# Antibody design against a DUF3791 domain-containing protein

Our target was a DUF3791 domain-containing protein from Bacillota.

Target sequence: MSQTLQFKVFCIEQYKNKHNMTGAETMKRFKEYGVFNYLGSFFDVLHSTGAKYIVEDIDMFIAARQ

Starting antibody Fv: VH: QVQLQESGPGLVKPSETLSLTCTVSGGSISISIYIWGWIRQPPGKGLEWIGSIDHSGSTYYNPSLKSRVTISVDTSKNQFSLKMNSMTAADTAVYYCARLYDLGPGKKGGPESLLVRYWGQGTLVTVSS VL: QSALTQPPSVSGAPGQRVAISCTGSSALMRGSIGVHWYQQLPRTAPKLLIYGNKYRFSGVPDRFSGSQSGTSASLVITGLQPEDEADYFCQSTDSNTNRLVFGTGTKVTVL

The predicted pose of the binder on its target:
């Protein structure tokens, strides 16, 4: 499993726990709003930010695209 | 956890140059997504954005201050700096360094929307003879 | 140049509701993301409260809410508490210049 894929899985776990969602619901939401491409494109930056900060960043990213 | 700390003189004489430095801890200043900024607040008044610098070295300045402001980055010290020439009493303020967040990185077709994610503690700069 | 106008002050008793308006030009208010709000307690740095008109930042109580209609955004505090006594600033971005524009500020007084 690549480092980028491991990071995306980590983000799914952290996001779903904050929002009381299933993994499937989270994957659908990430796909809908382009979160996977965002995490991949900025992997070098984002994977160093820590768990609670990355979920806040994803929340802001999605909010901007609703 | 990112922390920002301003350092520099608290007293500046009229017509002289203010020089402030922001030391960043808990994160690298060279990160490509982050934008670094300076904001000031005269005592008892509102907030005024001074300017910002991104990872590529591109600067954006408040048009009312642009002629006398320079913002720069020193990646080896994990710091960014503000220089403001020709200080007057009207420039007396608390100066904040800040890390900005762009809500629209990678957003297709949308305008850039910046917010202030982290604020420094602030440092009072008084301009007086 | 562009400005975000807020009332200078609002007040309310503990438990009451107060609202703070933030009005600006179409260029400032029609951004894809909206208006952000900051709380500044006495003698402290501001901190992020609401982003994108209505999203509460982490740790912000749900008695704080925000909205936007037309060229006006609003911050509402319900169940007003003594610790809510602070200055509140709205903020947007001029999309043409990447310039941050802060509102004039509103002092909330708890009676």
């Amino acid at each position: 499993m690549s480092q980028t894929l491991q990071f995306k899985v980590f983000c799914i776990e952290q996001y779903k726990n904050k929002h009381n969602m299933t993994g499937a619901e989270t994957m659908k939401r990430f796909k809908e709003y382009g979160v996977f491409n965002y995490l991949g494109s900025f992997f070098d930056v984002l994977h160093s930010t820590g768990a609670k900060y990355i979920v806040e960043d994803i929340d802001m990213f999605i909010a901007a695209r609703q | 956890q990112v922390q920002l700390q301003e350092s520099g003189p608290g007293l500046v004489k009229p017509s002289e140059t203010l020089s402030l430095t922001c030391t960043v801890s808990g994160g690298s200043i060279s990160i490509s997504i982050y934008i670094w900024g300076w904001i000031r607040q005269p005592p008892g008044k509102g907030l005024e954005w001074i300017g910002s610098i991104d990872h590529s070295g591109s600067t954006y300045y408040n048009p009312s201050l642009k002629s006398r402001v320079t913002i720069s980055v020193d990646t080896s010290k994990n710091q960014f700096s503000l220089k403001m020439n020709s200080m007057t009493a009207a420039d007396t303020a608390v100066y904040y360094c800040a890390r900005l967040y762009d809500l629209g990185p990678g957003k297709k077709g949308g305008p850039e929307s910046l917010l202030v994610r982290y604020w420094g503690q602030g440092t009072l700069v008084t301009v007086s003879s | 140049q562009s400005a975000l106008t807020q009332p200078p002050s609002v007040s309310g008793a503990p438990g009451q509701r107060v609202a703070i308006s933030c009005t600006g030009s179409s260029a400032l208010m029609r951004g894809s993301i909206g208006v952000h709000w900051y709380q500044q307690l006495p003698r402290t740095a501001p901190k992020l409260l609401i982003y994108g008109n209505k999203y509460r930042f982490s740790g912000v109580p749900d008695r704080f809410s925000g909205s936007q209609s037309g060229t006006s955004a609003s911050l509402v505090i319900t169940g007003l508490q003594p610790e809510d006594e602070a200055d509140y600033f709205c903020q947007s971005t001029d999309s043409n210049t990447n310039r941050l524009v802060f509102g004039t500020g509103t002092k909330v007084t708890v009676l």

All the structures and binding outcomes here were computed, not measured.

## The CDR loops

Round 1 swapped Y to N at VH position 34 and Y to P at VL position 55, numbering sequentially along each chain. Binding-wise, the variant was predicted to be about unchanged. Neither design could be placed reliably on the target, leaving no contacts to compare. The starting design remained the parent, our best so far.

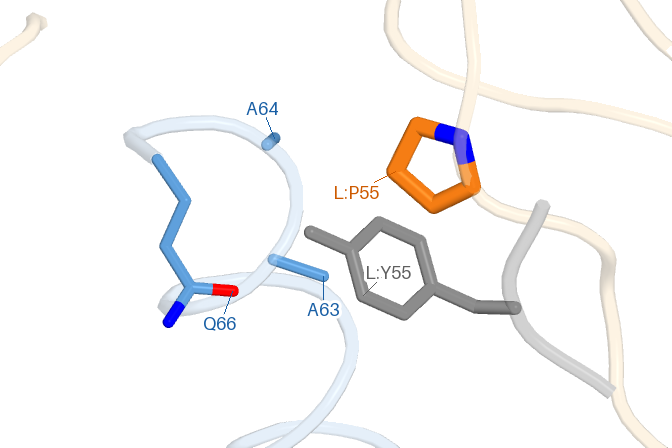
Y to P at VL position 55 near target A63, A64 and Q66, with the old side chain gray, the new one orange and target residues blue. Throughout, dashed lines are the polar contacts of just the one model drawn; only those that persist from model to model count as bonds in the text.

Round 2 swapped I to Y at VH position 33 and P to I at VH position 105. The variant was expected to gain affinity, and it became the parent. A well-defined complex now emerged. VH Y33 lay against target F42, V45 and L46 and hydrogen-bonded to target Y38. VH I105 also met target F42, while its backbone hydrogen-bonded to target R65. Together, the swaps plausibly helped by covering a hydrophobic patch.

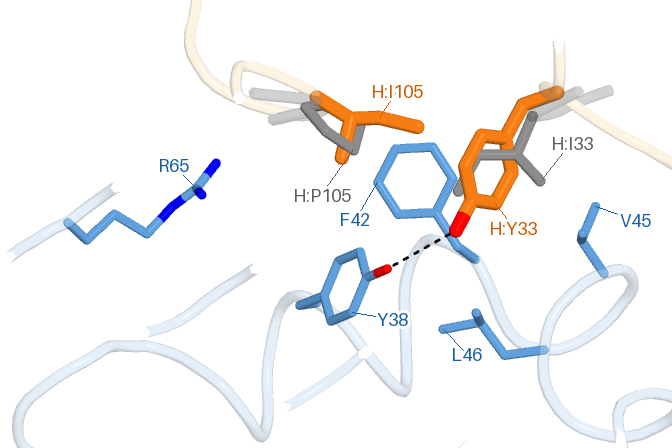
I to Y at VH position 33 and P to I at VH position 105, with target Y38, F42, V45, L46 and R65.

## The patch around target F42

Round 3 swapped Y to I at VH position 33, Y to H at VL position 55 and R to D at VL position 99. Set against the parent, the variant was modelled as a roughly equivalent binder, so the parent stayed. VH I33 kept target F42 and V45 but gave up Y38 and L46. VL H55 kept target A63 without the hydrogen bond to Q66, and VL position 99 had no lasting contact either way. The contacts did not explain why these losses were tolerated.

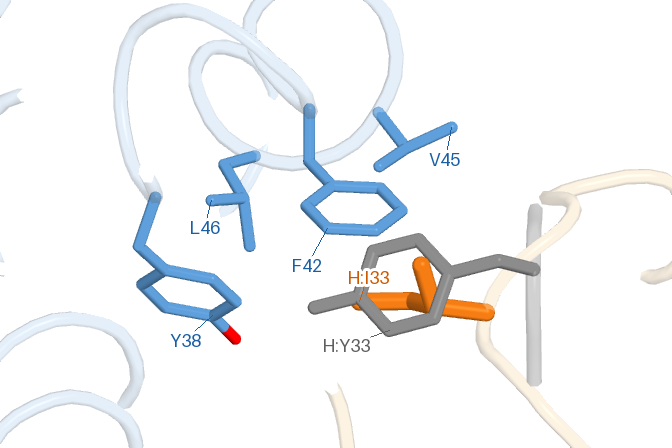
Y to I at VH position 33, with target Y38, F42, V45 and L46.

Round 4 swapped Y to G at VH position 33, I to G at VH position 105 and F to Y at VL position 57. Predicted binding was severely impaired, and the swaps were dropped. In the parent, both VH side chains covered target F42 and VL F57 touched target E56, but the variant had no dependable placement. Glycine has no side chain, so lost hydrophobic packing was a likely cause.

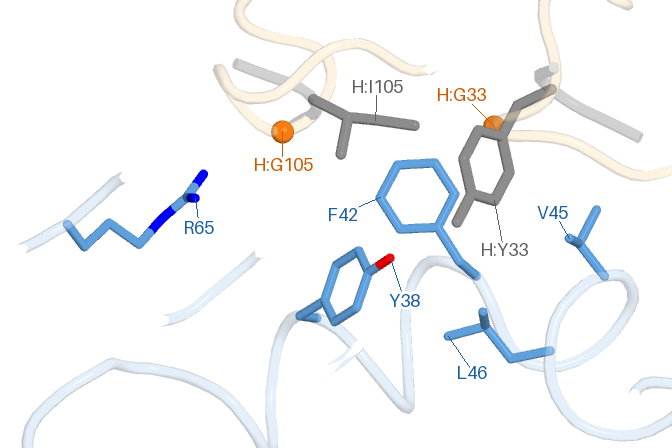
Y to G at VH position 33 and I to G at VH position 105, with target Y38, F42, V45, L46 and R65.

Round 5 made three VH swaps: Y to D at position 33, Y to N at 60 and I to W at 105. The variant was expected to lose much of its affinity, and the parent stood. No convincing complex formed. VH Y60 had made no stable contact, which pointed suspicion at the new charge and bulk beside target F42.

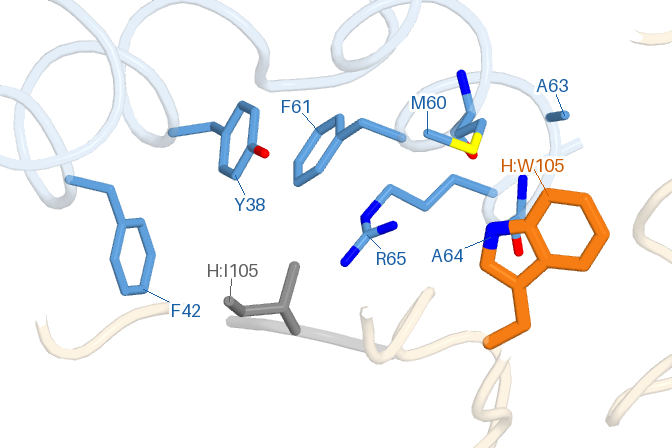
I to W at VH position 105, overlaid on the parent's pose, with target residues including Y38, F42, F61 and R65.

## The helix carrying target E56 and M60

Round 6 swapped Y to S at VH position 101 and F to R at VL position 57. Set against the parent, the variant was a stronger predicted binder, and it took over. VL R57 kept the packing against target E56 and added a salt bridge to it. VH position 101 let go of target M60, while VH R117 settled against target E56 and M60 and traded packing on target Y53 for a hydrogen bond to its backbone. VL S58 lost its hold on target E56. The new charge pair may have helped, though neither swap was tried alone.

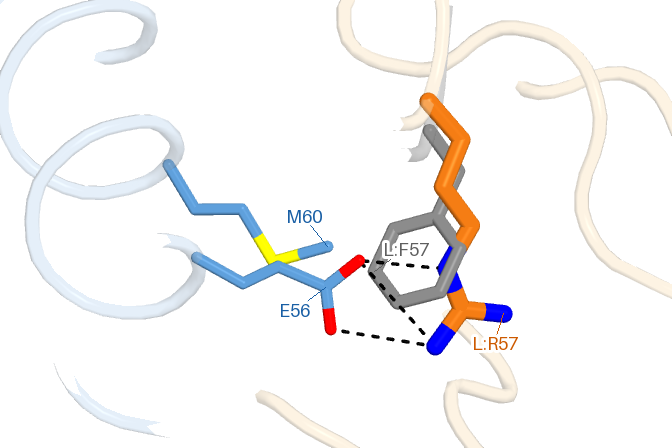
F to R at VL position 57, with target E56 and M60.

Round 7 swapped only S to H at VH position 101. Computed binding improved, and the histidine was carried forward. It reached target M60, which serine had not, while VH R117 withdrew from that methionine. The original tyrosine had touched it too, suggesting that a ring here suited this flexible, nonpolar neighbour.

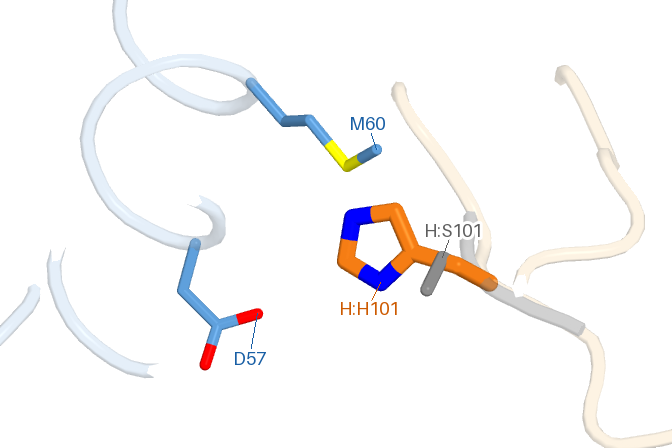
S to H at VH position 101, with target D57 and M60.

Round 8 swapped G to A at VH position 106 and Y to F at VL framework position 51. The variant was predicted to lose affinity and was set aside. VH A106 turned a glancing contact with target R65 into a backbone hydrogen bond, and VH R117 regained target M60. VL F51, lacking the hydroxyl, kept target M60 but lost A63. That loss, or the loss of glycine's flexibility, may have outweighed the gains.

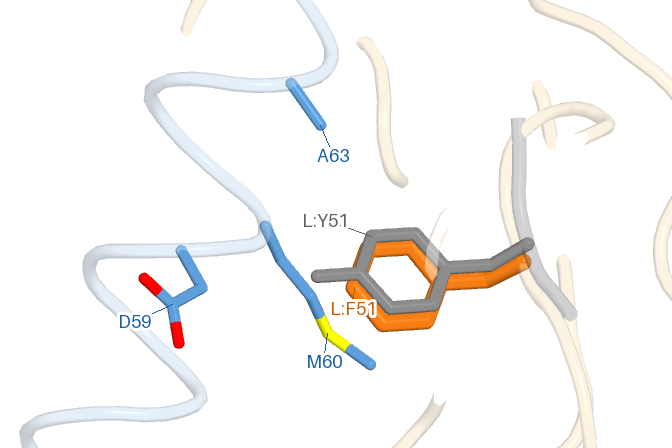
Y to F at VL position 51, with target D59, M60 and A63.

## The surface from target Y38 to D57

Round 9 swapped Y to D at VH position 33 and I to W at VH position 105. Beside the parent, which stayed, this was a far weaker binder in the model. The arrangement around target F42 gave way to an uncertain placement, as in round 5, now with VH Y60 intact. Burying a carboxylate or fitting in a bulky indole could each have been costly.

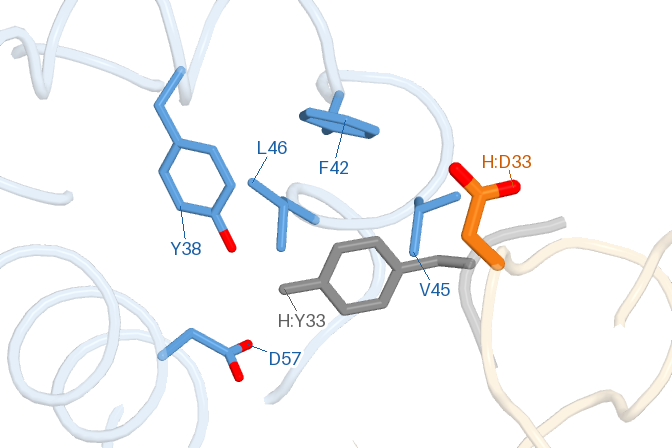
Y to D at VH position 33, overlaid on the parent's pose, with target Y38, F42, V45, L46 and D57.

Round 10 made three VH swaps: I to S at position 31, H to G at 55 and R to K at 117. Binding-wise, the prediction improved, giving us a new parent. VH K117 preserved the salt bridges to target E56 and D57, lost the hydrogen bond to the backbone of target Y53, and picked up target M60. VH S31 still touched target V45, and VH position 55 remained without a regular partner. Lysine perhaps fitted this acidic and nonpolar surface better, but its share was not isolated.

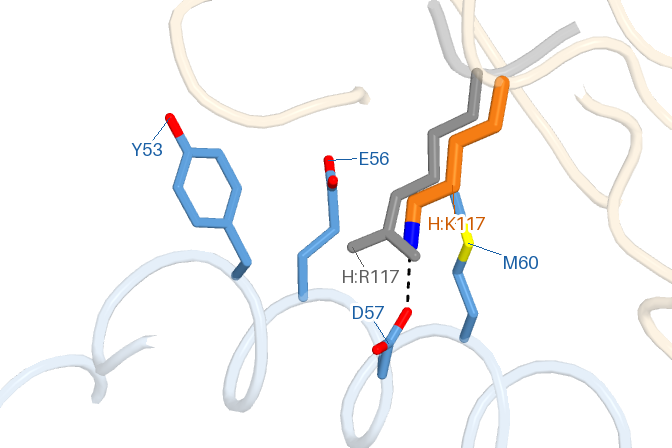
R to K at VH position 117, with target Y53, E56, D57 and M60.

Round 11 swapped only Y to L at VH position 33. Affinity was expected to fall sharply, so tyrosine stayed. Leucine still touched target F42, V45 and L46 but could not hydrogen-bond to Y38. Farther off, VH L115 lost target M60, and VH K117 lost its packing and salt bridge with target E56. Hydrophobic contact alone apparently did not guarantee a well-seated antibody. Since isoleucine had been tolerated in round 3, shape and surrounding residues probably mattered as well as the hydroxyl.

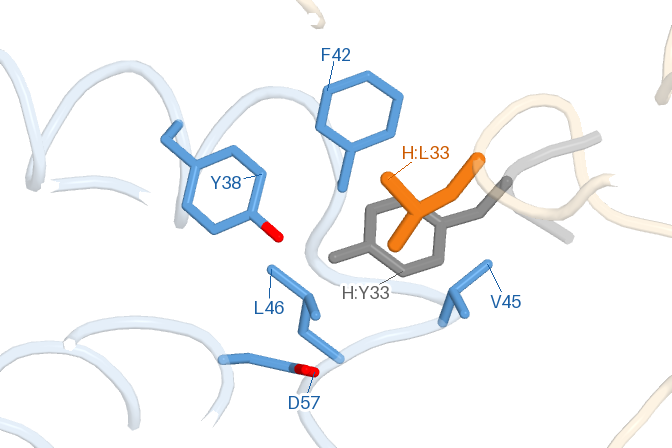
Y to L at VH position 33, with target Y38, F42, V45, L46 and D57.

Round 12 swapped Y to K at VH position 33, Y to L at VL position 55 and S to D at VL position 58. Against the parent, the variant was a much weaker predicted binder and was dropped. VH K33 formed a salt bridge with target D57 but abandoned Y38 and F42. VL D58 paired with target K18, which serine had only grazed, yet sat near the like charge of target D59. VL L55 lost the hydrogen bond to target Q66, and VH K107 left target R65. The new salt bridges seemingly could not cover these costs.

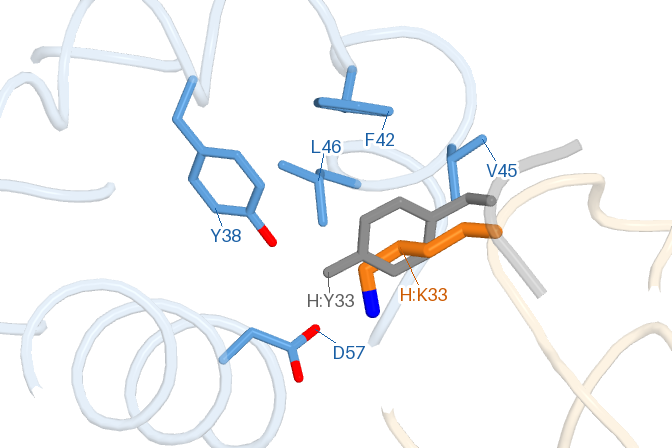
Y to K at VH position 33, with target Y38, F42, V45, L46 and D57.

## The target's C-terminal end

Round 13 swapped G to N at VH position 104, Y to Q at VH position 118 and I to V at VL position 33. Modelled binding improved, and all three swaps entered the parent. Locally, little changed: VH N104 brushed target R65, VH Q118 lost a faint contact with target Y53, and VL V33 kept target A64.

Elsewhere, VH L103 gained a backbone hydrogen bond to target R65, VH I105 reached target Y38, and VH Y33 moved its hydrogen bond from target Y38 to D57. VH K107 lost its bond to the backbone of target A64, and VH L115 left target M60. The benefit may have come from this wider resettling.

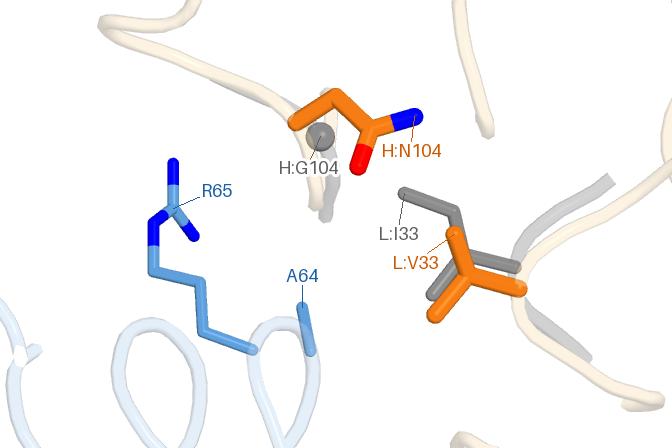
I to V at VL position 33 and G to N at VH position 104, with target A64 and R65.

Round 14 swapped only Y to H at VL position 55. The variant was expected to keep about the same affinity, and the parent remained. Histidine still rested on target A63 but made no hydrogen bond to target Q66, suggesting that this bond contributed little.

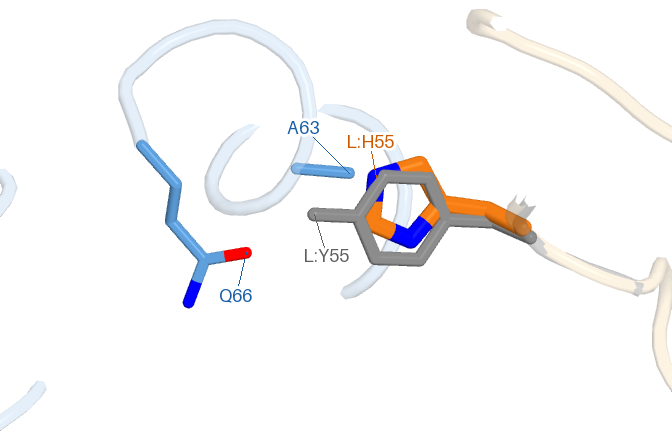
Y to H at VL position 55, with target A63 and Q66.

## Around target E56 and F42

Round 15 swapped G to E at VH position 106, R to K at VL position 57 and S to K at VL position 58. Compared with the parent, the variant was computed to bind far more weakly and was not kept. The parent had held target E56 through the salt bridge of VL R57 and a backbone hydrogen bond from VL S58, while VH G106 skimmed target R65. The variant could not be positioned with confidence, so contacts could not single out a cause.

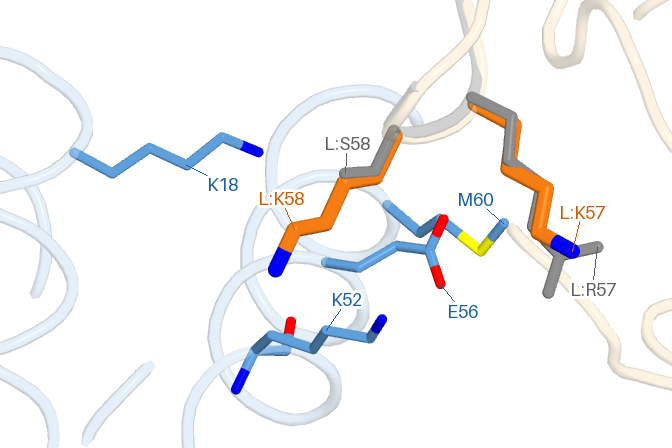
R to K at VL position 57 and S to K at VL position 58, overlaid on the parent's pose, with target K18, K52, E56 and M60.

Round 16 made three VH swaps: S to V at position 32, Y to I at 33 and L to I at 103. Predicted binding was greatly impaired, and the parent held. New packing appeared, including VH V32 on target F42 and VH I103 on target M60 and A64. VH I33 touched target Y38 but lost L46 and the hydrogen bond to D57. Meanwhile, VH I105 lost target Y38, VL V33 lost target A64, and VL S58 lost its bond to target E56. The added packing may have shifted the interface unfavorably.

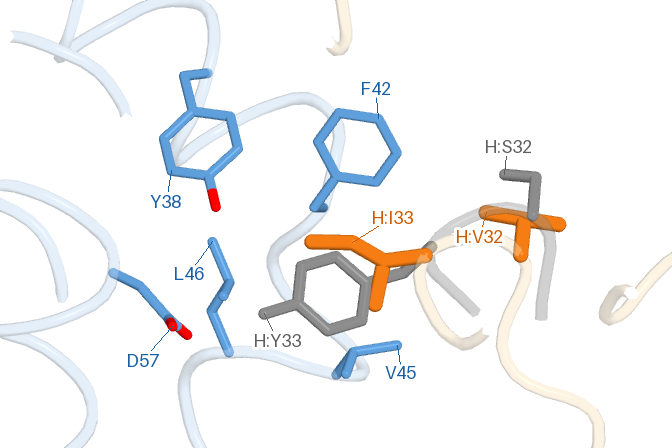
Y to I at VH position 33 and S to V at VH position 32, with target Y38, F42, V45, L46 and D57.

## The whole interface

The best design came from round 13. It had a confidently modelled interface and was predicted to bind far better than the start.

Its sequence: VH: QVQLQESGPGLVKPSETLSLTCTVSGGSISSSYYIWGWIRQPPGKGLEWIGSIDGSGSTYYNPSLKSRVTISVDTSKNQFSLKMNSMTAADTAVYYCARLHDLNIGKKGGPESLLVKQWGQGTLVTVSS VL: QSALTQPPSVSGAPGQRVAISCTGSSALMRGSVGVHWYQQLPRTAPKLLIYGNKYRRSGVPDRFSGSQSGTSASLVITGLQPEDEADYFCQSTDSNTNRLVFGTGTKVTVL

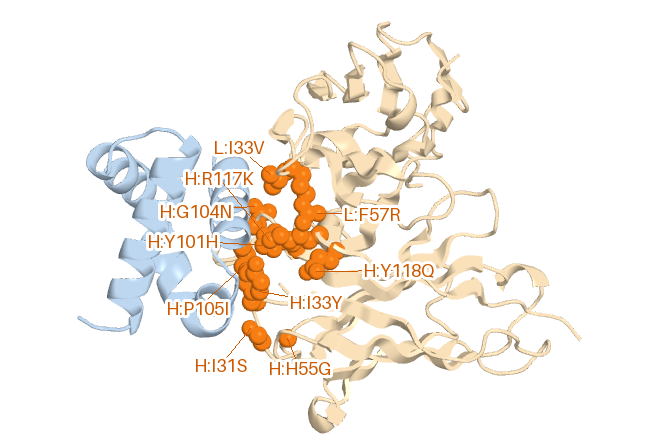
The final complex, with the target pale blue, the binder pale orange and side chains that differ from the start as orange spheres.

So what did this target want? At the patch formed by target Y38, F42, V45 and L46, the predictions favored VH Y33, a ring with a hydrogen-bonding tip, alongside the medium-sized, hydrophobic VH I105. At target E56 and D57, they favored long, positive side chains, supplied by VL R57 and VH K117.

Near target M60, they preferred histidine to serine at VH position 101, although VH K117 and VL Y51 did the packing there in the final model. VH L103 and I105 held target R65 through backbone hydrogen bonds, VL V33 offered target A64 a small nonpolar partner, and VL position 55 accepted tyrosine or histidine beside target A63.

The predictions argued most directly against leucine at VH position 33, while isoleucine there was tolerated in only one setting. They also disfavored combinations with glycine or a charge at that position, glycine or tryptophan at VH position 105, or a replacement for VH G106. Overall, they favored keeping the hydrophobic patch covered and the acidic helix paired over adding contacts at the expense of either.